# Editing a minibinder against a DUF1367 family protein

The target is a DUF1367 family protein from the Telluria group, possibly a single domain of it.

Target sequence: MTAIVLTKAAGGALVPVDQQAVEFLQKLKLGAGVTVEIKRNNNVAFHRKLFALANYAFECWEPGEKEYKGQQVEKQFDQFREDITILAGFYETRVRLDGTIRLIAKSWSFSSMNDAEKDRLYNSIINAVLKHIMRDMQRSDLDRIVDQLLSFT

Starting minibinder: SYLADLERLIRRGKYLRSLGRIFFIMEKIKSRREKRRLRRIMKAYARQLKREGEYKKYRDIKRLLREL

Co-folded model of the target and the binder:
């Protein structure tokens, strides 16, 4: 039995979420009938929710113009995601060559997380966003925006 | 005003913030004049997004227009 992950798109169709699912569906002929077993995958929904929050927060984050050795440095989503994850308390420690400590953001590996761990991660990330990026916003307002973005996009 | 703030966000290229502002405005405005102005702003935004090659965002804004 082959397992792929799909998500519901506008119009009600199930569409692939990753390249593995795309490649599997491309092997099917047009008009081919298939029998499927459908199970909810809460990891996909959580993945979308956490990234919706992170992308909104990244867009709101305006660090100003930054330069290093005369070159302008632009904000990067992947670095922002790691930084907010560390600020939320989800990190590991490493020793640098100079003996100082480096913090490494934990991966957002949703396949191994239970519901309590997902809730803890989300609550910690949104609290870090509110504290460091959106200091004047209420948690309920940010929750509403994330829910609206999820149901719309 | 709400609509002027939306136009500013659109000019600055803030898509997600613009969506959030649209959701807020759709909840608050009740006058036909304000709805018509919002519709005009969203139509202009959709055309801009299409010209920029942002076809998913274009379709998203068009879908919102149908709900307005």

All structures and binding effects here are computed, so however plausible they seem, they are predictions and not measurements.

## Trial 1: E27->G

E27, in the binder's helix 2, hydrogen-bonds to target Q148. With glycine there, the design ranks better than the start, and the edit is kept.

G27 only grazes target R144. Binder F24 gains contact with target D141 and binder L16 with target L149, while binder K14 loses its contacts. Removing the side chain may let the helix settle closer, outweighing the lost hydrogen bond.

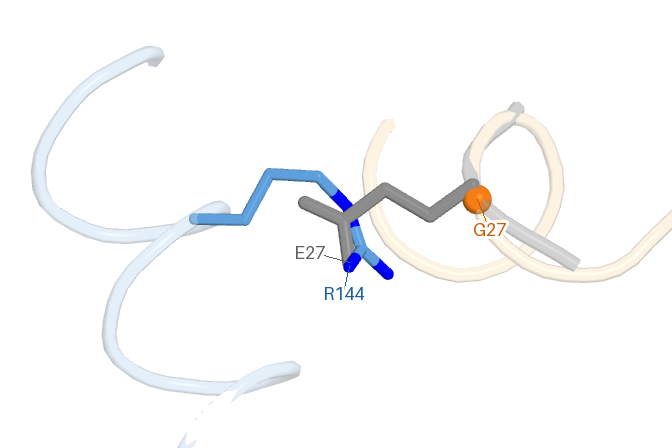
E27->G near target R144, with the old binder overlaid on the new pose, the old side chain gray, the new residue orange and the target blue. The close-ups each come from a single predicted structure, whose polar contacts are dashed; the discussion ignores those that don't recur across predictions.

## Trial 2: R17->P

Near the start of helix 2, binder R17 lies against target E59 and C60 and forms a salt bridge with target E62. The proline variant ranks worse and is dropped.

The pose shifts, leaving P17 without a lasting contact. Binder R12 loses its own bridge to target E62, and binder L16 leaves target Y56 and E59. In this sequence, proline seems to unseat that end of the helix.

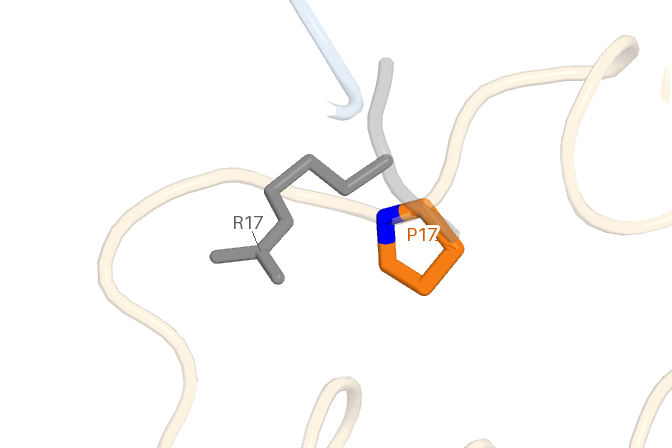
R17->P, with the old binder overlaid on the new pose and no target residue near enough to draw.

## Trial 3: L9->Y + F23->I + D60->N

Binder L9, in helix 1, makes no regular target contact. F23, in helix 2, covers target I145, Q148, L149 and F152, and D60, in helix 4, rests on target F152. The combination is a better predicted binder and becomes the best design so far.

Y9 stays off the target, I23 trades target F152 for R144, and N60 stays on F152. Binder R63 gains hydrogen bonds to target S151. Isoleucine may fit the target helix more snugly, and neutral asparagine may suit a phenyl ring better than aspartate does, but no edit can be credited separately.

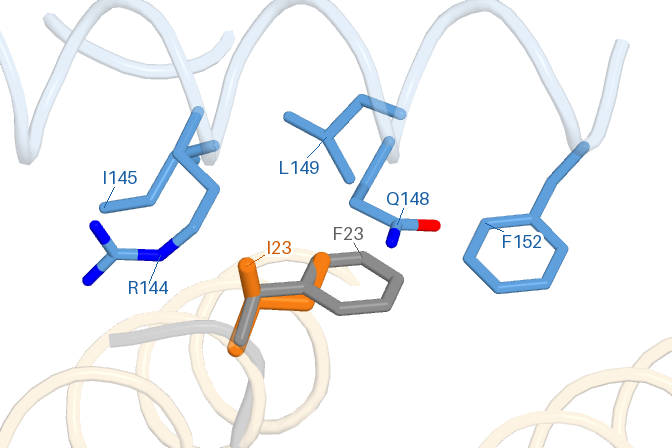
F23->I beside target R144, I145, Q148, L149 and F152.

## Trial 4: G27->Q + E67->Y

Binder G27 brushes target R144, and E67, in helix 4, just reaches target Q148. This pair ranks far worse and is discarded.

Q27 leans on target R144, which binder I23 no longer touches, and Y67 finds no stable partner. Renewed crowding at position 27 would agree with trial 1, though the tyrosine could also contribute.

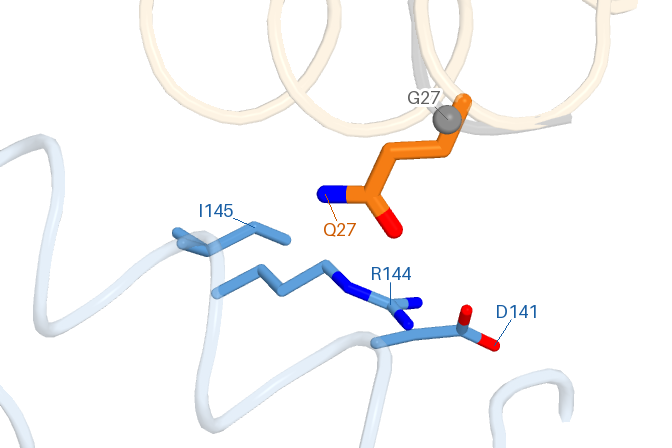
G27->Q beside target D141, R144 and I145.

## Trial 5: F24->L

Binder F24, in helix 2, spreads across target M137, D141 and I145. Leucine makes a poorer predicted binder, so phenylalanine stays.

L24 retains only target D141. Although hydrophobic, it probably lacks the reach to cover the nonpolar side chains next door.

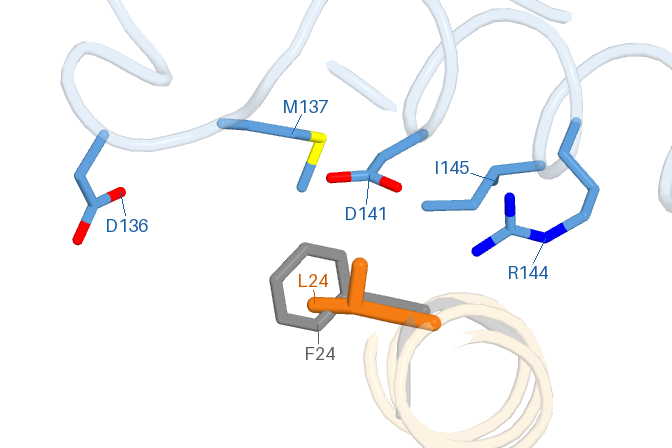
F24->L among target D136, M137, D141, R144 and I145.

## Trial 6: L19->V + G20->F

In helix 2, binder L19 nestles against target L149 and F152, while G20 lightly touches target Y56 and I145. The variant ranks far worse and is set aside.

The binder adopts a different pose, with V19 on target F152 alone and F20 against target N55, E59 and L149. The ring may be too big for the space glycine occupied, and shortening position 19 may add to the cost.

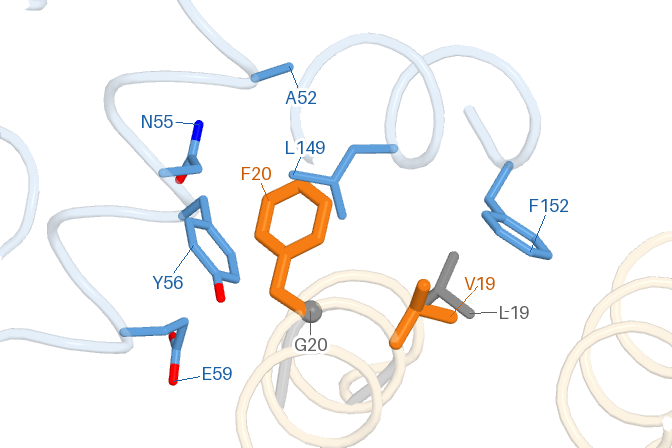
L19->V + G20->F near target A52, N55, Y56, E59, L149 and F152, with the old binder overlaid on the new pose.

## Trial 7: K28->E + R63->Y + E67->Q

Binder K28, in helix 2, forms a salt bridge with target D141. In helix 4, R63 hydrogen-bonds to target S151 and lies on target F152, while E67 skims target Q148. The ranking is about the same, and the edits are not adopted.

E28 now puts like charges together, Y63 keeps only target F152, and Q67 has no regular contact. Meanwhile, binder K56 hydrogen-bonds to the backbone of target F152, and binder L64 reaches target Q148. Gains and losses may be cancelling.

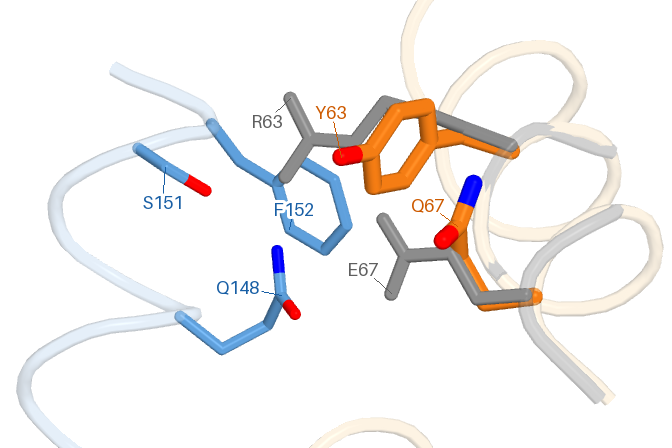
R63->Y + E67->Q beside target Q148, S151 and F152.

## Trial 8: F24->Y

Binder F24 contacts target M137, D141 and I145. Tyrosine leaves the ranking essentially unchanged, and F24 is retained.

Y24 loses target I145 but, unlike leucine, holds on to M137. This suggests that an aromatic ring reaching the methionine is what matters, with no evident benefit from the hydroxyl.

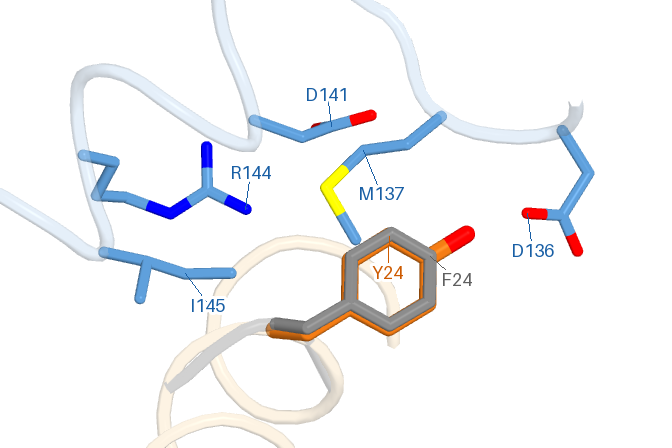
F24->Y among target D136, M137, D141, R144 and I145.

## Trial 9: G20->V

Binder G20 sits in glancing contact with target Y56 and I145. The valine variant is a much poorer predicted binder and is rejected.

V20 presses on target I145 and L149, but binder L16 loses target L149 and binder I23 loses target R144. Even this modest side chain seems to act as a wedge, making hydrophobic contacts at its neighbours' expense.

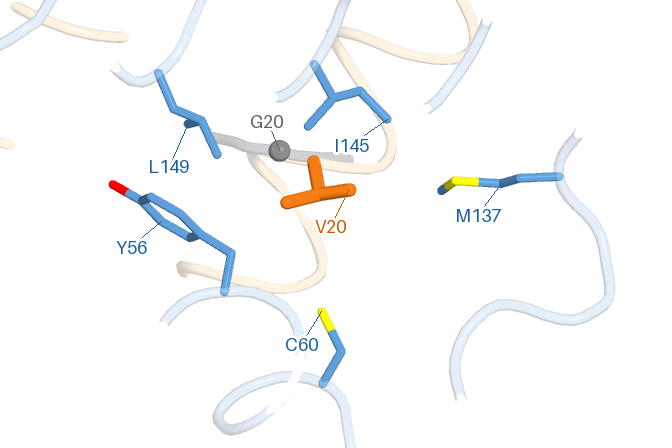
G20->V among target Y56, C60, M137, I145 and L149.

## Trial 10: L16->F + G20->R

Binder L16, early in helix 2, fits against target Y56, E59 and L149, and G20 lies close to target Y56 and I145. Together the edits rank far worse, and neither is kept.

The pose moves. R20 takes over leucine's former partners and touches target N55, while F16 ends up at target Q19 and T153. Binder R17 swaps its salt bridge from target E62 to E59. Bulk at position 20 is again a likely cause, which leaves the effect of F16 uncertain.

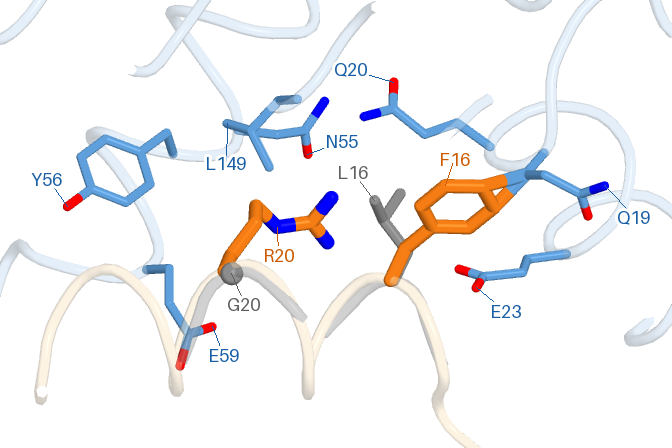
L16->F + G20->R near target Q19, Q20, E23, N55, Y56, E59 and L149, with the old binder overlaid on the new pose.

## Trial 11: L16->F + R17->I

Binder L16 contacts target Y56, E59 and L149. Its neighbour R17 lies along target C60 and E62, hydrogen-bonding to the backbone of the first and forming a salt bridge with the second. The result ranks far worse and is abandoned.

No reliable pose emerges, so new contacts cannot be read. Phenylalanine might overfill leucine's niche, or beta-branched isoleucine might sit badly at position 17.

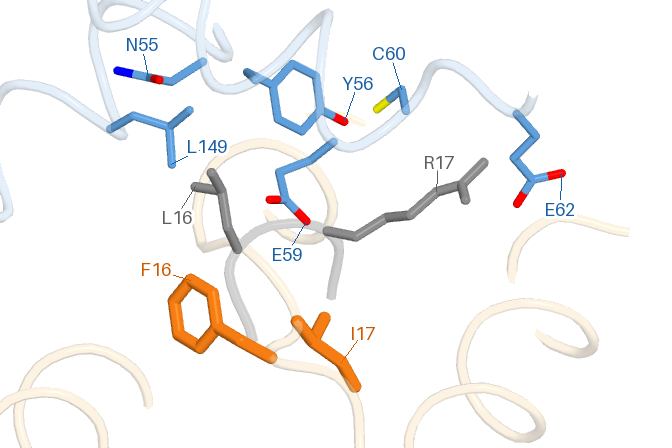
L16->F + R17->I, overlaid on the earlier design's pose near target N55, Y56, E59, C60, E62 and L149.

## Trial 12: K28->E

Binder K28 pairs with the negative charge of target D141. Reversed on its own, it gives a poorer predicted binder, so lysine remains.

E28 places one carboxylate near another, probably turning attraction into repulsion. The other edits in trial 7 may therefore have masked this cost.

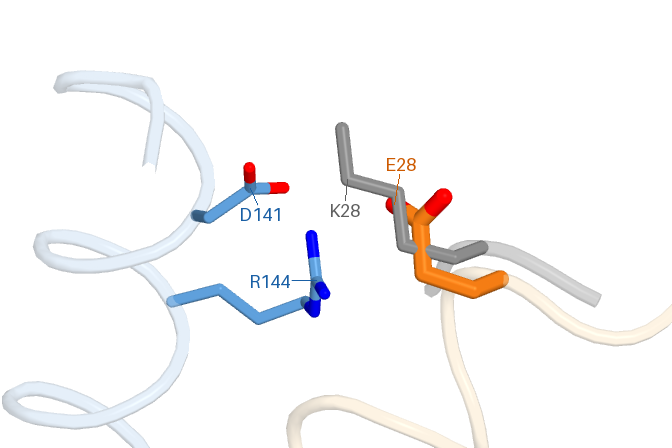
K28->E beside target D141 and R144.

## Trial 13: R17->I + L64->Q

Binder R17 engages target C60 and E62, and L64, in helix 4, rests on target F152. This variant ranks far worse and goes no further.

I17 touches target E59 and C60 but cannot form the salt bridge. Q64 stays on target F152 and adds a hydrogen bond to target Q148. A polar amide may be a poor substitute for leucine against the ring, although isoleucine, shared with trial 11, is also a suspect.

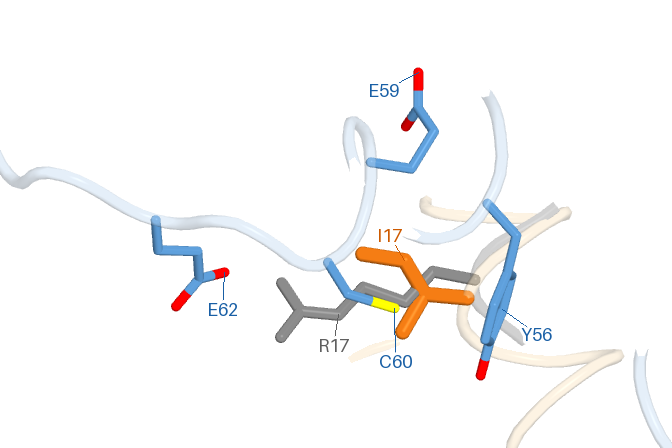
R17->I beside target Y56, E59, C60 and E62.

## Trial 14: R17->M

Binder R17 supplies a hydrogen bond to the backbone of target C60 and a salt bridge to target E62. With methionine, the design ranks about the same, and the best design so far stands.

M17 lies on target E59 and C60 without either polar interaction. Arginine's charge thus appears dispensable, and its loss alone is unlikely to explain the isoleucine results.

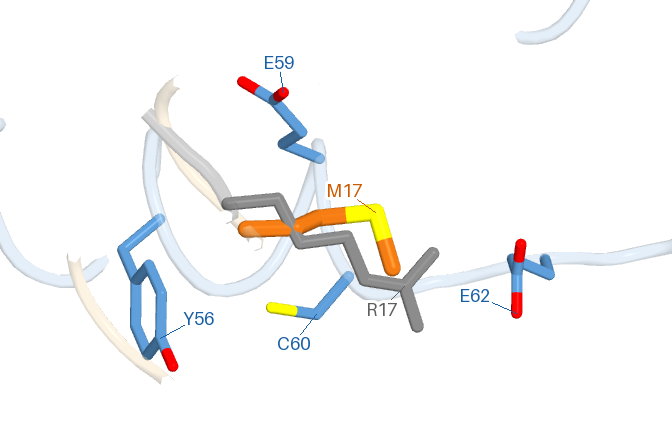
R17->M beside target Y56, E59, C60 and E62.

## Trial 15: R17->P + E67->Q

Binder R17 is bonded to target C60 and E62, while E67 sits at the fringe of target Q148. The pair ranks better, and both edits are carried forward.

P17 settles against target E59 and C60, and Q67 still only brushes Q148. Binder L64 gains target Q148, while binder R63 loses a hydrogen bond to target S151. Proline is often tolerated in a helix's first turn and may stiffen it here. Since it ranked worse in trial 2, its effect may depend on the edits added since, or the gain may come from Q67. The contacts do not settle this.

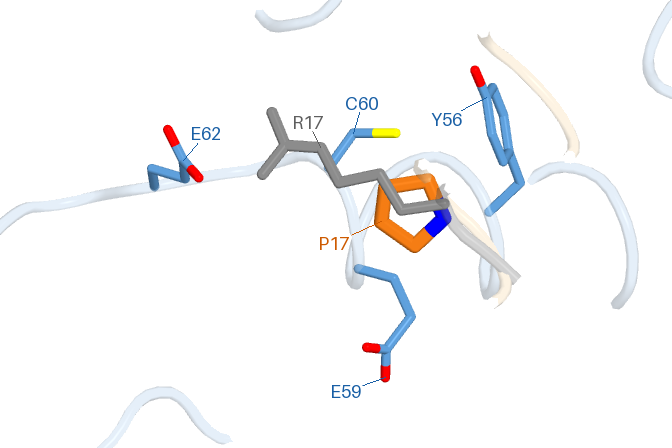
R17->P beside target Y56, E59, C60 and E62.

## Trial 16: I23->Q + F24->N + G27->Y

Along helix 2, binder I23 meets target R144, I145 and Q148, F24 covers target M137 and D141, and G27 grazes target R144. The triple edit yields a much poorer predicted binder and is dropped.

The variant cannot be placed on the target with confidence. Polar amides replace hydrophobic side chains while a large ring enters a seemingly tight spot, and any of these changes could be responsible.

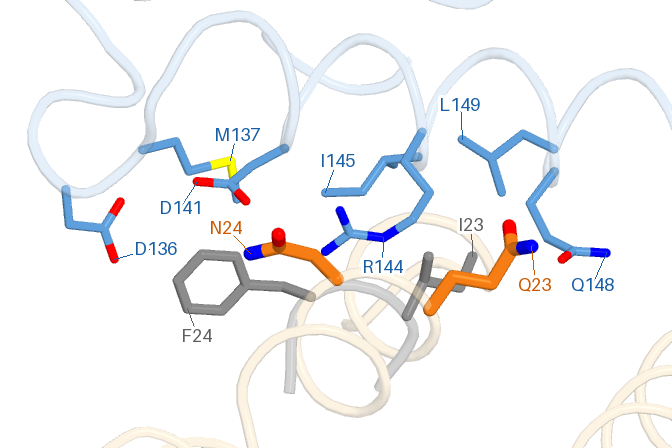
I23->Q + F24->N, overlaid on the earlier design's pose near target D136, M137, D141, R144, I145, Q148 and L149.

## Trial 17: L19->K + R63->E

Binder L19 lies against target L149 and F152, and R63 flanks the same phenylalanine from helix 4. The design ranks far worse, and the edits are discarded.

The prediction gives no trustworthy pose. Burying lysine's charge on a hydrophobic patch would be costly, though a contribution from E63 cannot be excluded.

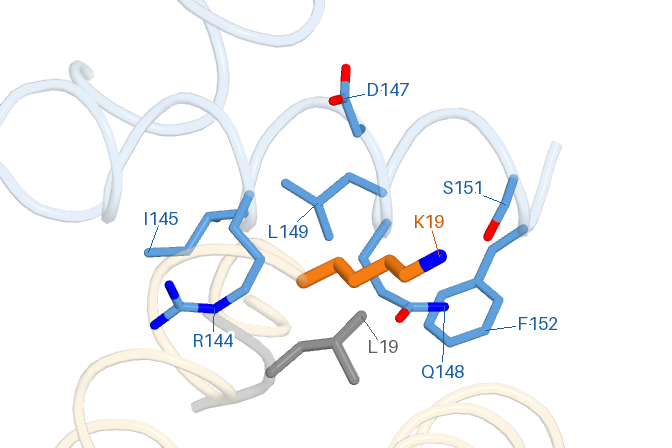
L19->K, overlaid on the earlier design's pose near target R144, I145, D147, Q148, L149, S151 and F152.

## The final design

The overall best comes from trial 15 and carries L9->Y + R17->P + F23->I + E27->G + D60->N + E67->Q. It ranks far better than the start, with a confidently predicted interface.

Final sequence: SYLADLERYIRRGKYLPSLGRIIFIMGKIKSRREKRRLRRIMKAYARQLKREGEYKKYRNIKRLLRQL

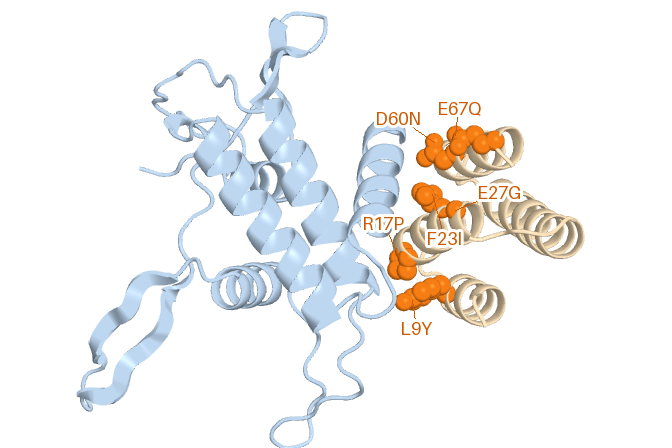
The final complex, with the target pale blue, the binder pale orange and the side chains that differ from the start as orange spheres.

## What this target wants

The predictions favor a hydrophobic face on binder helix 2. L16 and L19 cover target Y56, L149 and F152, I23 lies over target I145, and an aromatic ring at position 24 reaches target M137. From helix 4, binder N60, R63 and L64 surround target F152. Polar or charged replacements at binder positions 19, 23, 24 and 64 fare badly, though all were tested alongside other edits.

Glycine is favored at binder positions 20 and 27, apparently because it allows close approach. Binder position 17, against target E59 and C60, accepts arginine or methionine, and proline in the final context, whereas both isoleucine variants rank far worse.

Around the rim, positive binder residues meet target acids: R8 and R12 pair with E62, R21 with D136, and K28 with D141. Only the last pair was tested directly. Above all, the predictions favor avoiding an acid at binder position 28, a loss of the ring at 24, and added bulk at 20.